# Shaping a nanobody against a toxin surface

Our target is the toxin component of a toxin-antitoxin system. The site takes in a strand, a helix and neighbouring loops, mixing hydrophobic side chains with charged ones.

Here is the target: MTFDWNNEKNIMLKRDRNISFERIIIAIEQDSLLDILEHPNKEKYPNQILLLIEIDRYVYVVPCVLENDVCFLKTIFPSRKYTAKYLDFKGEENEY

And here is our starting nanobody: EVQLVESGGGVVQPGGSLRLSCAASGFAVSSRIMYWYRQAAGIERELIASITLSGRTRYVDSVKGRFTISRDNSENTMYLQMNSLRAEDTGLYYCAAPGGGVFSISDSDYWGQGTLVTVSS

In silico complex, binder last:
Amino acid sequence: MTFDWNNEKNIMLKRDRNISFERIIIAIEQDSLLDILEHPNKEKYPNQILLLIEIDRYVYVVPCVLENDVCFLKTIFPSRKYTAKYLDFKGEENEY
Amino acid sequence: EVQLVESGGGVVQPGGSLRLSCAASGFAVSSRIMYWYRQAAGIERELIASITLSGRTRYVDSVKGRFTISRDNSENTMYLQMNSLRAEDTGLYYCAAPGGGVFSISDSDYWGQGTLVTVSS
């Protein structure tokens, strides 16, 4: 599987959200992929999946389109809902 | 249809060991994050351990170093190895997986019926 993305979107993410698609690739290589979900709107986005990535004790959601063994990354946004759901350990310290 | 079935609970003395199993059907245990919860009498269900699809594990402090979560993809089964058991570990143990792309691990997620662990002298 290979990853690709729109370069202008990546520039905007770096500028506006201090995050990048390269950072997502690094996180995946470091075993920070928590889960993979189907897009909740399957009617509009039938080929999209959501990658749930942990970075600095917070969950980022990365929608992507999977076609022909290429995972095209669409955007990156933090999620309070998924952080609470996936990282809800009382008294747990992060381990790397 | 998704189904989770726990087994391996029983009565043990303090300091003893048990290995719980969570057999899954309807999905591969390697394809989703999975959890172990426990519930003691009069207490809310507590998340105690997780294993991600990449195999990364986490534990609450009260079980860290004593419990080990693992899985066997060929048997489609998740395990909880419990060592150095204490009286406060007594409770009903559940395995769980999130349903769909939505939400909390709750009554509408995938849960087993639980397996009882009793630690008593």

Every structure and binding effect we discuss is a model prediction, not an experimental result. Numbering runs sequentially along each chain, without an antibody scheme.

At the outset, binder Arg32, Ile33, Thr52 and Leu53, in loops CDR1 and CDR2, gather around target Leu33 to Ile36. CDR3 meets target Lys85, while the framework helps cover target Phe89. Each round changes the template, our best binder so far.

## The three binding loops

Round 1. When p.Ile33Val, p.Thr52Pro and p.Phe103Trp are introduced, the predicted complex is much weaker. The original residues touch target Asp35, Tyr86, Leu34 and Lys85, but the variant cannot be placed reliably. With all three loops altered, we cannot single out a cause.

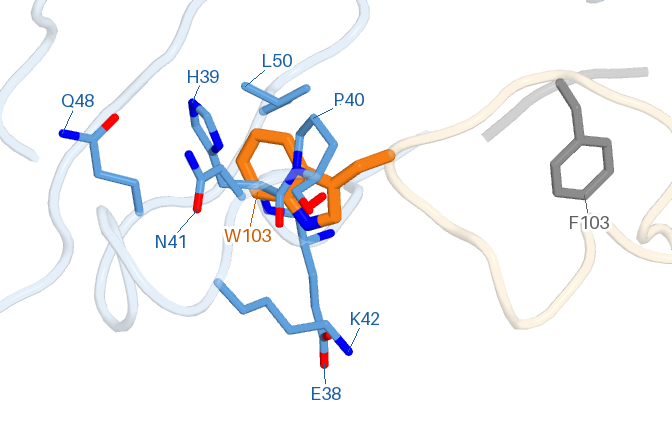
Here p.Phe103Trp is overlaid on the template's pose near target His39 and Pro40, with the old side chain gray, the new orange and the target blue. These views use one predicted model apiece and draw its polar contacts as dashes; the description keeps to bonds found in a majority of the models.

Round 2 assesses p.Leu53Ile with p.Phe103Val, and predicted binding is on par with the template's. Binder Ile53 gains a backbone hydrogen bond with target Leu34, while Val103 lets go of target Lys85. Gains and losses may cancel, and the template stays.

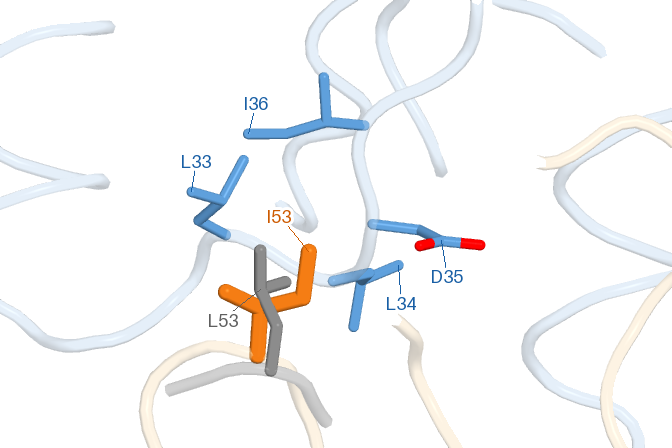
We see p.Leu53Ile beside target Leu33 to Ile36.

Round 3. Our model suggests that p.Val102Phe enhances recognition of the target. In CDR3, valine only grazes target Lys81 and Lys85; phenylalanine settles against target Glu38, His39, Pro40, Gln48, Ile49 and Leu50. The larger ring probably buries surface that valine cannot cover. We carry it forward.

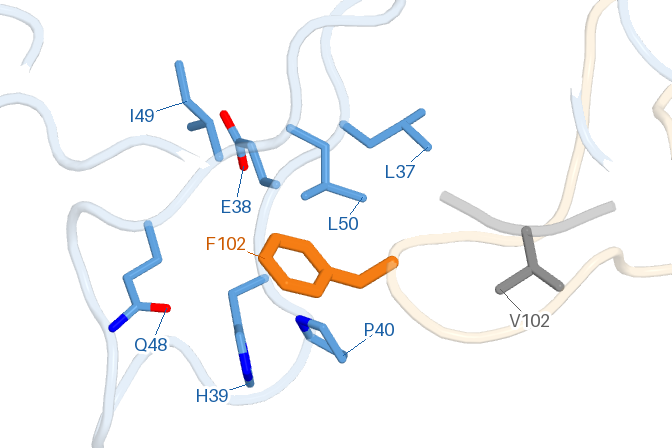
The old binder is overlaid on the new pose, showing p.Val102Phe near target His39, Pro40 and Leu50.

Round 4. With p.Ser54Gly and p.Phe103Tyr, the modelled complex is tighter, and we keep both. Binder position 54 only brushes target Asp31 either way. The ring at 103, by now resting on target His39 and Pro40, adds a hydrogen bond to that histidine. Its hydroxyl plausibly helps, though glycine may also let CDR2 adjust.

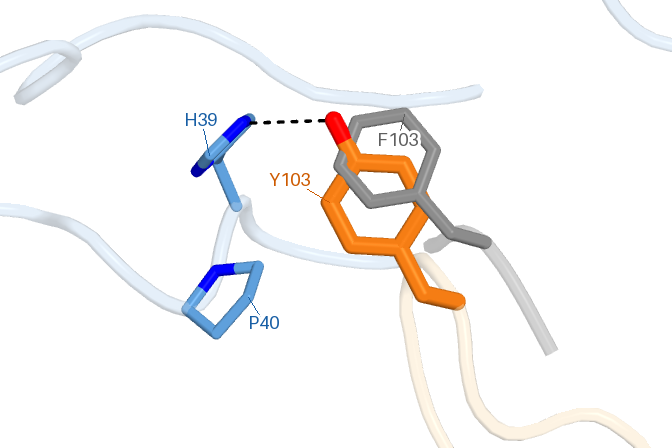
This is p.Phe103Tyr with target His39 and Pro40.

## Along the target's strand

Round 5 examines p.Ser31Arg, p.Thr52Ser and p.Asp109Tyr, and computed binding is far weaker than the template's. Binder Arg31 hardly engages, Ser52 trades a hydrogen bond to target Asp31 for contact with Leu34, and Tyr109 replaces a salt bridge to target Lys85 with packing and a hydrogen bond. These mixed exchanges do not explain so large a drop.

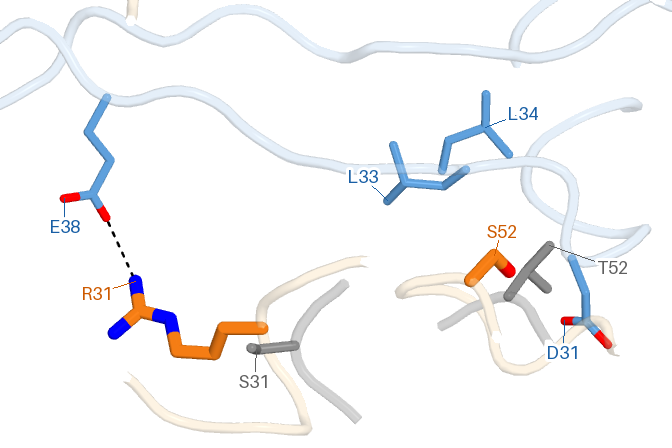
Both p.Thr52Ser and p.Ser31Arg appear with target Asp31, Leu33, Leu34 and Glu38.

Round 6. The model suggests that p.Tyr35Arg, p.Leu53Gln and p.Gly54Leu severely hinder recognition. In the template, binder Tyr35 hydrogen-bonds to the backbone of target Tyr86, and Leu53 lies on target Leu33, Leu34 and Ile36. No dependable pose emerges, so added polarity and crowding are only possible explanations.

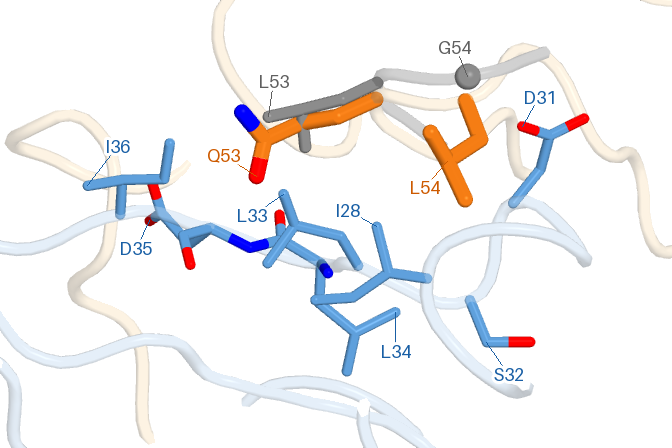
Overlaid on the template's pose, p.Leu53Gln and p.Gly54Leu sit near target Asp31 to Ile36.

Round 7. When p.Ile33Ala is introduced alone, the predicted complex is much weaker. Binder Ile33 nestles against target Leu34 and Tyr86 and shares a backbone hydrogen bond with the former. The alanine variant has no trustworthy placement; its methyl group is probably too small to bridge those hydrophobic side chains.

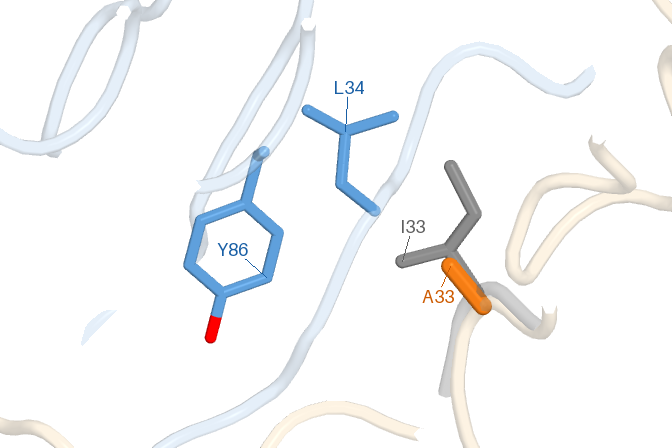
Here p.Ile33Ala is laid onto the template's pose by target Leu34 and Tyr86.

## Between strand and helix

Round 8 pairs p.Ile33Ala with p.Ile105Pro, and expected binding is far below the template's. Binder Ile105 lies along target Lys81, Tyr82 and Lys85 on the helix, but the variant's position is uncertain. Since the alanine suffices for such a drop, we learn little about proline.

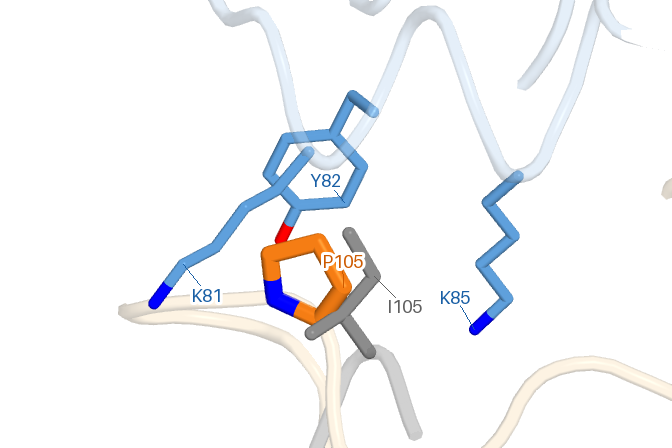
We see p.Ile105Pro with target Lys81, Tyr82 and Lys85.

Round 9. Our model indicates that p.Ser31Arg with p.Ile33Ala greatly impairs recognition. Binder Ser31 only skims target Asp35. Arginine might reach that acid, but no convincing complex forms, so it apparently cannot compensate for the missing isoleucine.

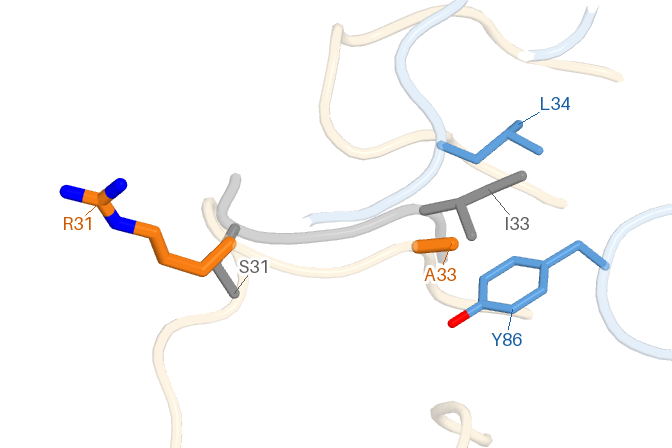
The p.Ile33Ala and p.Ser31Arg changes appear with target Leu34 and Tyr86.

Round 10. With p.Ile33Ala and p.Asp109Tyr, the computed complex is again much weaker. The binder gives up both its isoleucine and the charge that pairs with target Lys85. The new arrangement is unresolved, and the alanine may mask any effect of tyrosine.

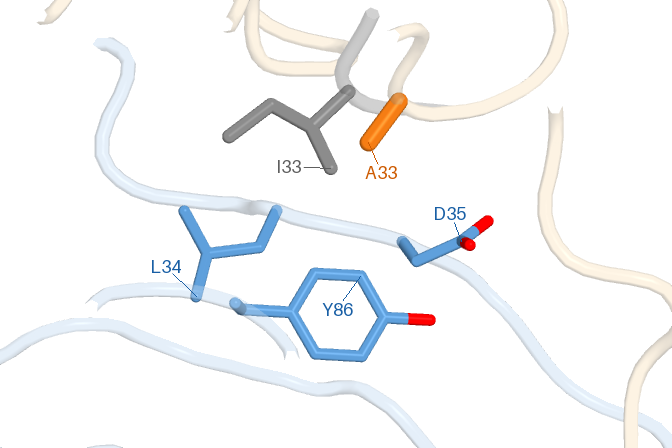
This is p.Ile33Ala near target Leu34, Asp35 and Tyr86.

## The CDR2 and CDR3 contacts

Round 11 tests p.Arg58Gly with p.Phe102Tyr, and predicted binding is far weaker than the template's. Binder Tyr102 keeps the ring's packing and hydrogen-bonds to target Gln48. Glycine, however, loses arginine's salt bridges to target Glu54 and Glu92 and its contact with Phe89. That seems the likelier cause, although neither change is isolated.

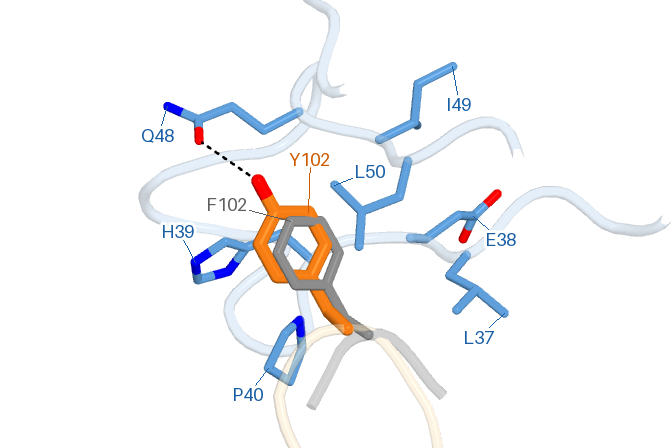
Here p.Phe102Tyr lies among target His39, Pro40, Gln48 and Leu50.

Round 12. The model suggests that p.Thr52Ser, p.Leu53Ala and p.Ile105Pro enhance recognition, and all three join the template. Binder position 52 shifts its hydrogen bond from the backbone of target Asp31 to that of Leu33. Binder Ala53 and Ser31 gain backbone hydrogen bonds with target Leu34 and Ile36, respectively, while Pro105 preserves the helix packing. Smaller side chains may let the backbones approach, but credit belongs to the combination.

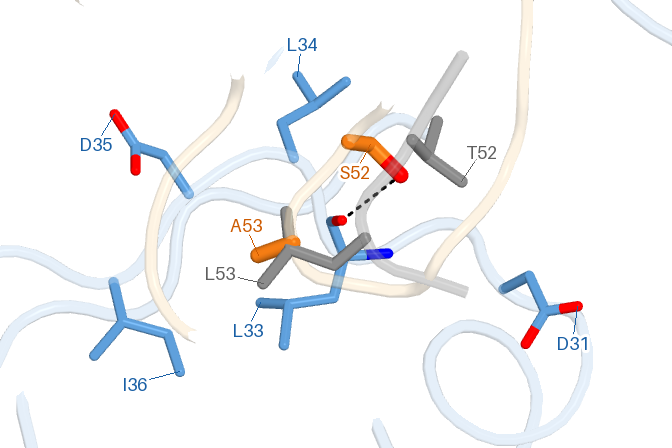
Both p.Leu53Ala and p.Thr52Ser appear beside target Asp31 and Leu33 to Ile36.

Round 13. When p.Gly99Glu and p.Asp109Tyr are introduced, the modelled complex is tighter, so both stay. Binder position 99 makes no lasting contact either way. Position 109 swaps its salt bridge with target Lys85 for a hydrogen bond, and binder Arg32 gains one to the backbone of target Ile36. The benefit may be indirect. Notice that this tyrosine also appears in two rejected variants: its company matters.

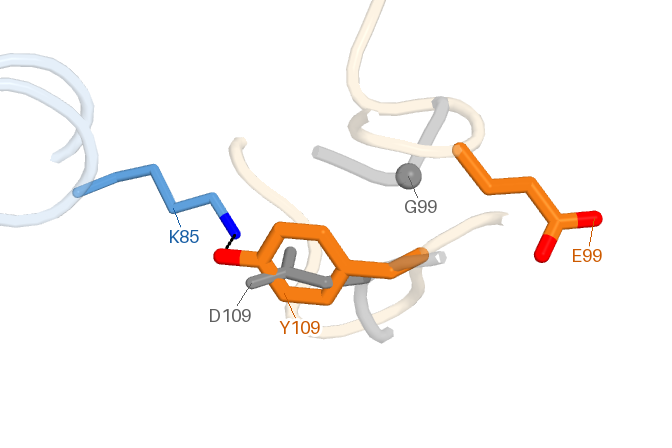
We see p.Asp109Tyr and p.Gly99Glu with target Lys85.

Round 14 assesses p.Ser50Met, p.Arg56Leu and p.Phe102His, and computed binding falls far below the template's. Leucine cannot reproduce arginine's hydrogen bonds to the backbone of target Gln30 and Asp31, and histidine is smaller and more polar than phenylalanine. Either could matter, as could methionine near target Phe89; without a reliable pose, we cannot tell.

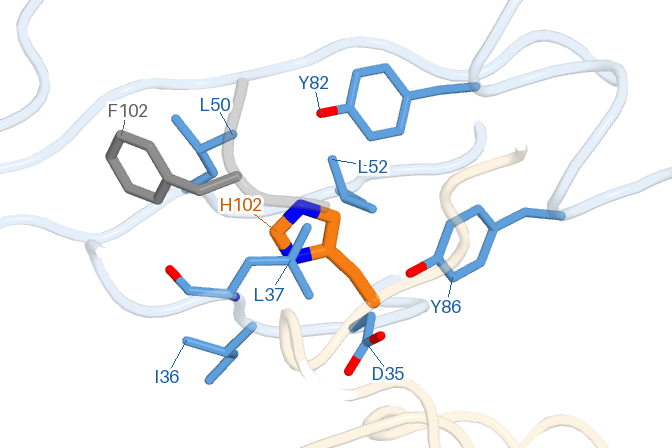
Overlaid on the template's pose, p.Phe102His sits near target Leu37, Leu50 and Tyr82.

Round 15. Our model suggests that p.Ala53Thr, p.Tyr59Phe and p.Phe102Asp sharply hinder recognition. The variant finds no settled position. Binder Tyr59 is peripheral, but threonine could crowd the target's strand, and aspartate would bring a charge where the ring meets target Leu37, Ile49 and Leu50.

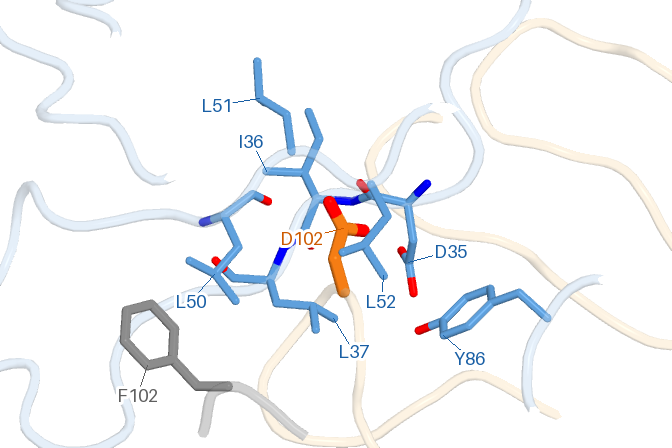
Here p.Phe102Asp is laid onto the template's pose near target Leu37, Leu50 and Tyr86.

## Around target His39 and Tyr82

Round 16. With p.Phe102Val alone, the predicted complex is weaker. Of the ring's broad patch, valine reaches only target His39 and Pro40, and binder Tyr103 loses its hold on that histidine. This mirrors round 3 and suggests that phenylalanine also positions its neighbours.

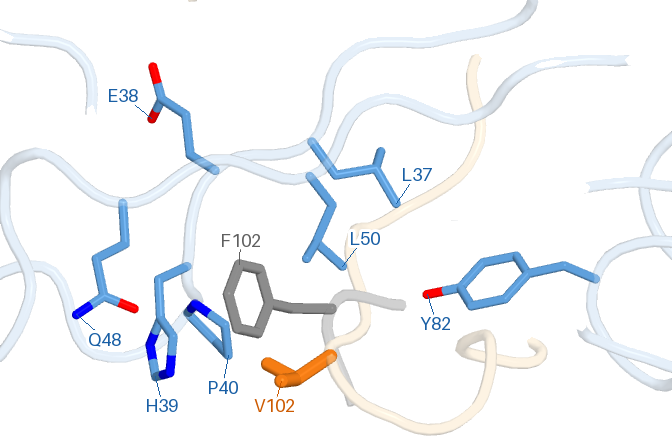
This is p.Phe102Val among target Leu37, His39, Pro40 and Tyr82.

Round 17 examines p.Tyr103His with p.Ser104Met, and expected binding is much weaker than the template's. The original residues hydrogen-bond to target His39 and Tyr82, respectively. A shorter ring beside a bulkier neighbour may disturb CDR3, though the variant's pose is too uncertain to show it.

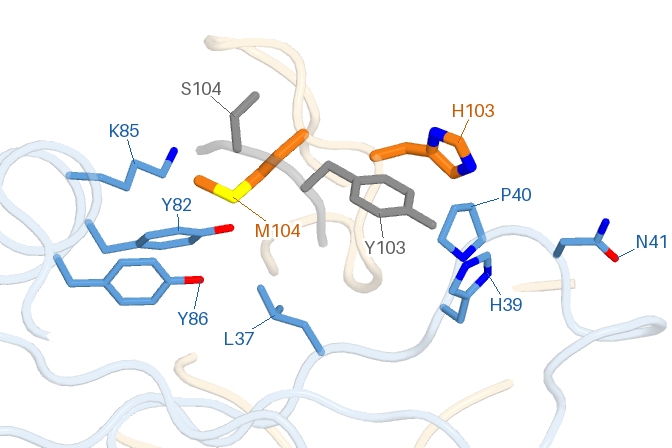
Both p.Ser104Met and p.Tyr103His are overlaid on the template's pose near target His39, Pro40 and Tyr82.

Round 18. The model indicates that p.Arg32Tyr, p.Phe102Ile and p.Ser104Asn greatly impair recognition. They remove the charge paired with target Asp35, take away the broadly packed ring and alter a residue bonded to target Tyr82. No credible placement remains, and we cannot apportion the loss.

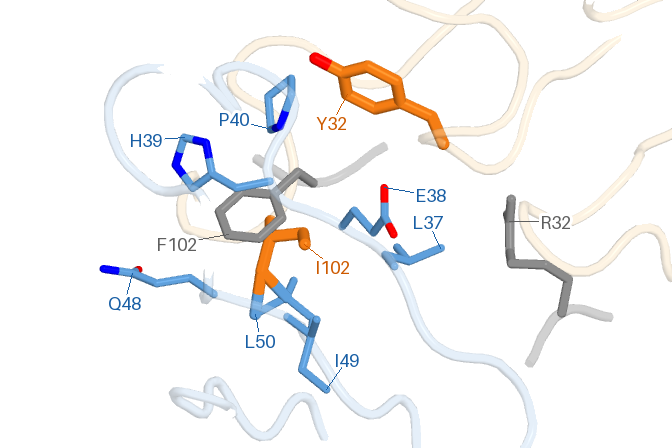
We see p.Phe102Ile and p.Arg32Tyr with target Leu37, His39 and Leu50.

Round 19. When p.Ser31Ile and p.Pro105Leu are introduced, the modelled complex is much weaker. Binder Ile31 keeps its backbone bond with target Ile36 and adds packing. Leucine retains target Lys81 but loses Tyr82 and Lys85, and binder Phe102 loses target Leu37 and Tyr82. Proline may hold CDR3 in shape, although the two changes are not separated.

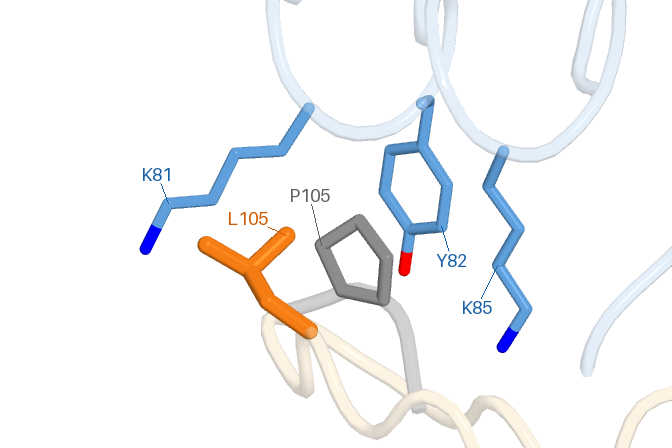
Here p.Pro105Leu appears with target Lys81, Tyr82 and Lys85.

## The whole interface

Our best design comes from round 13 and is predicted to bind far better than the start. It carries p.Thr52Ser, p.Leu53Ala, p.Ser54Gly, p.Gly99Glu, p.Val102Phe, p.Phe103Tyr, p.Ile105Pro and p.Asp109Tyr.

Here is its sequence: EVQLVESGGGVVQPGGSLRLSCAASGFAVSSRIMYWYRQAAGIERELIASISAGGRTRYVDSVKGRFTISRDNSENTMYLQMNSLRAEDTGLYYCAAPEGGFYSPSDSYYWGQGTLVTVSS

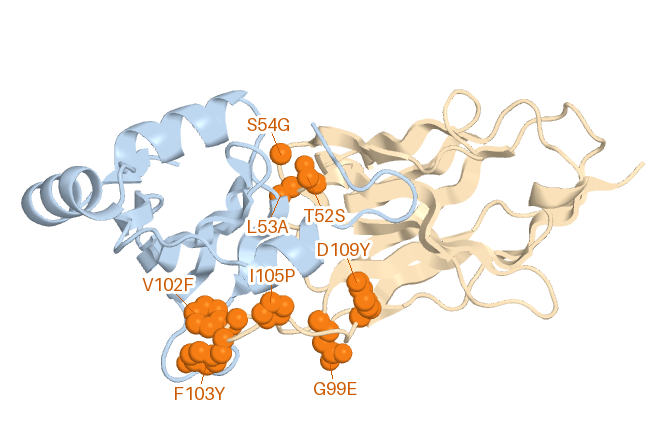
The whole complex shows the target in pale blue and the binder in pale orange, with side chains that differ from the start as orange spheres.

So what does this target want? The predictions most clearly favor two hydrophobic anchors, each tested alone: binder Ile33 against target Tyr86 and the strand, and binder Phe102 on the patch around target Pro40 and Leu50.

With less certainty, because these changes come in groups, they favor small residues at binder positions 52 to 54 along the target's backbone, Tyr103 against target His39, and Pro105 and Tyr109 on the target's helix. They also favor keeping binder Arg32 and Arg58 opposite target Asp35 and Glu54.

What they discourage is trimming either anchor and, more tentatively, putting polarity or charge at binder position 102 or removing the arginines that meet the target's acids.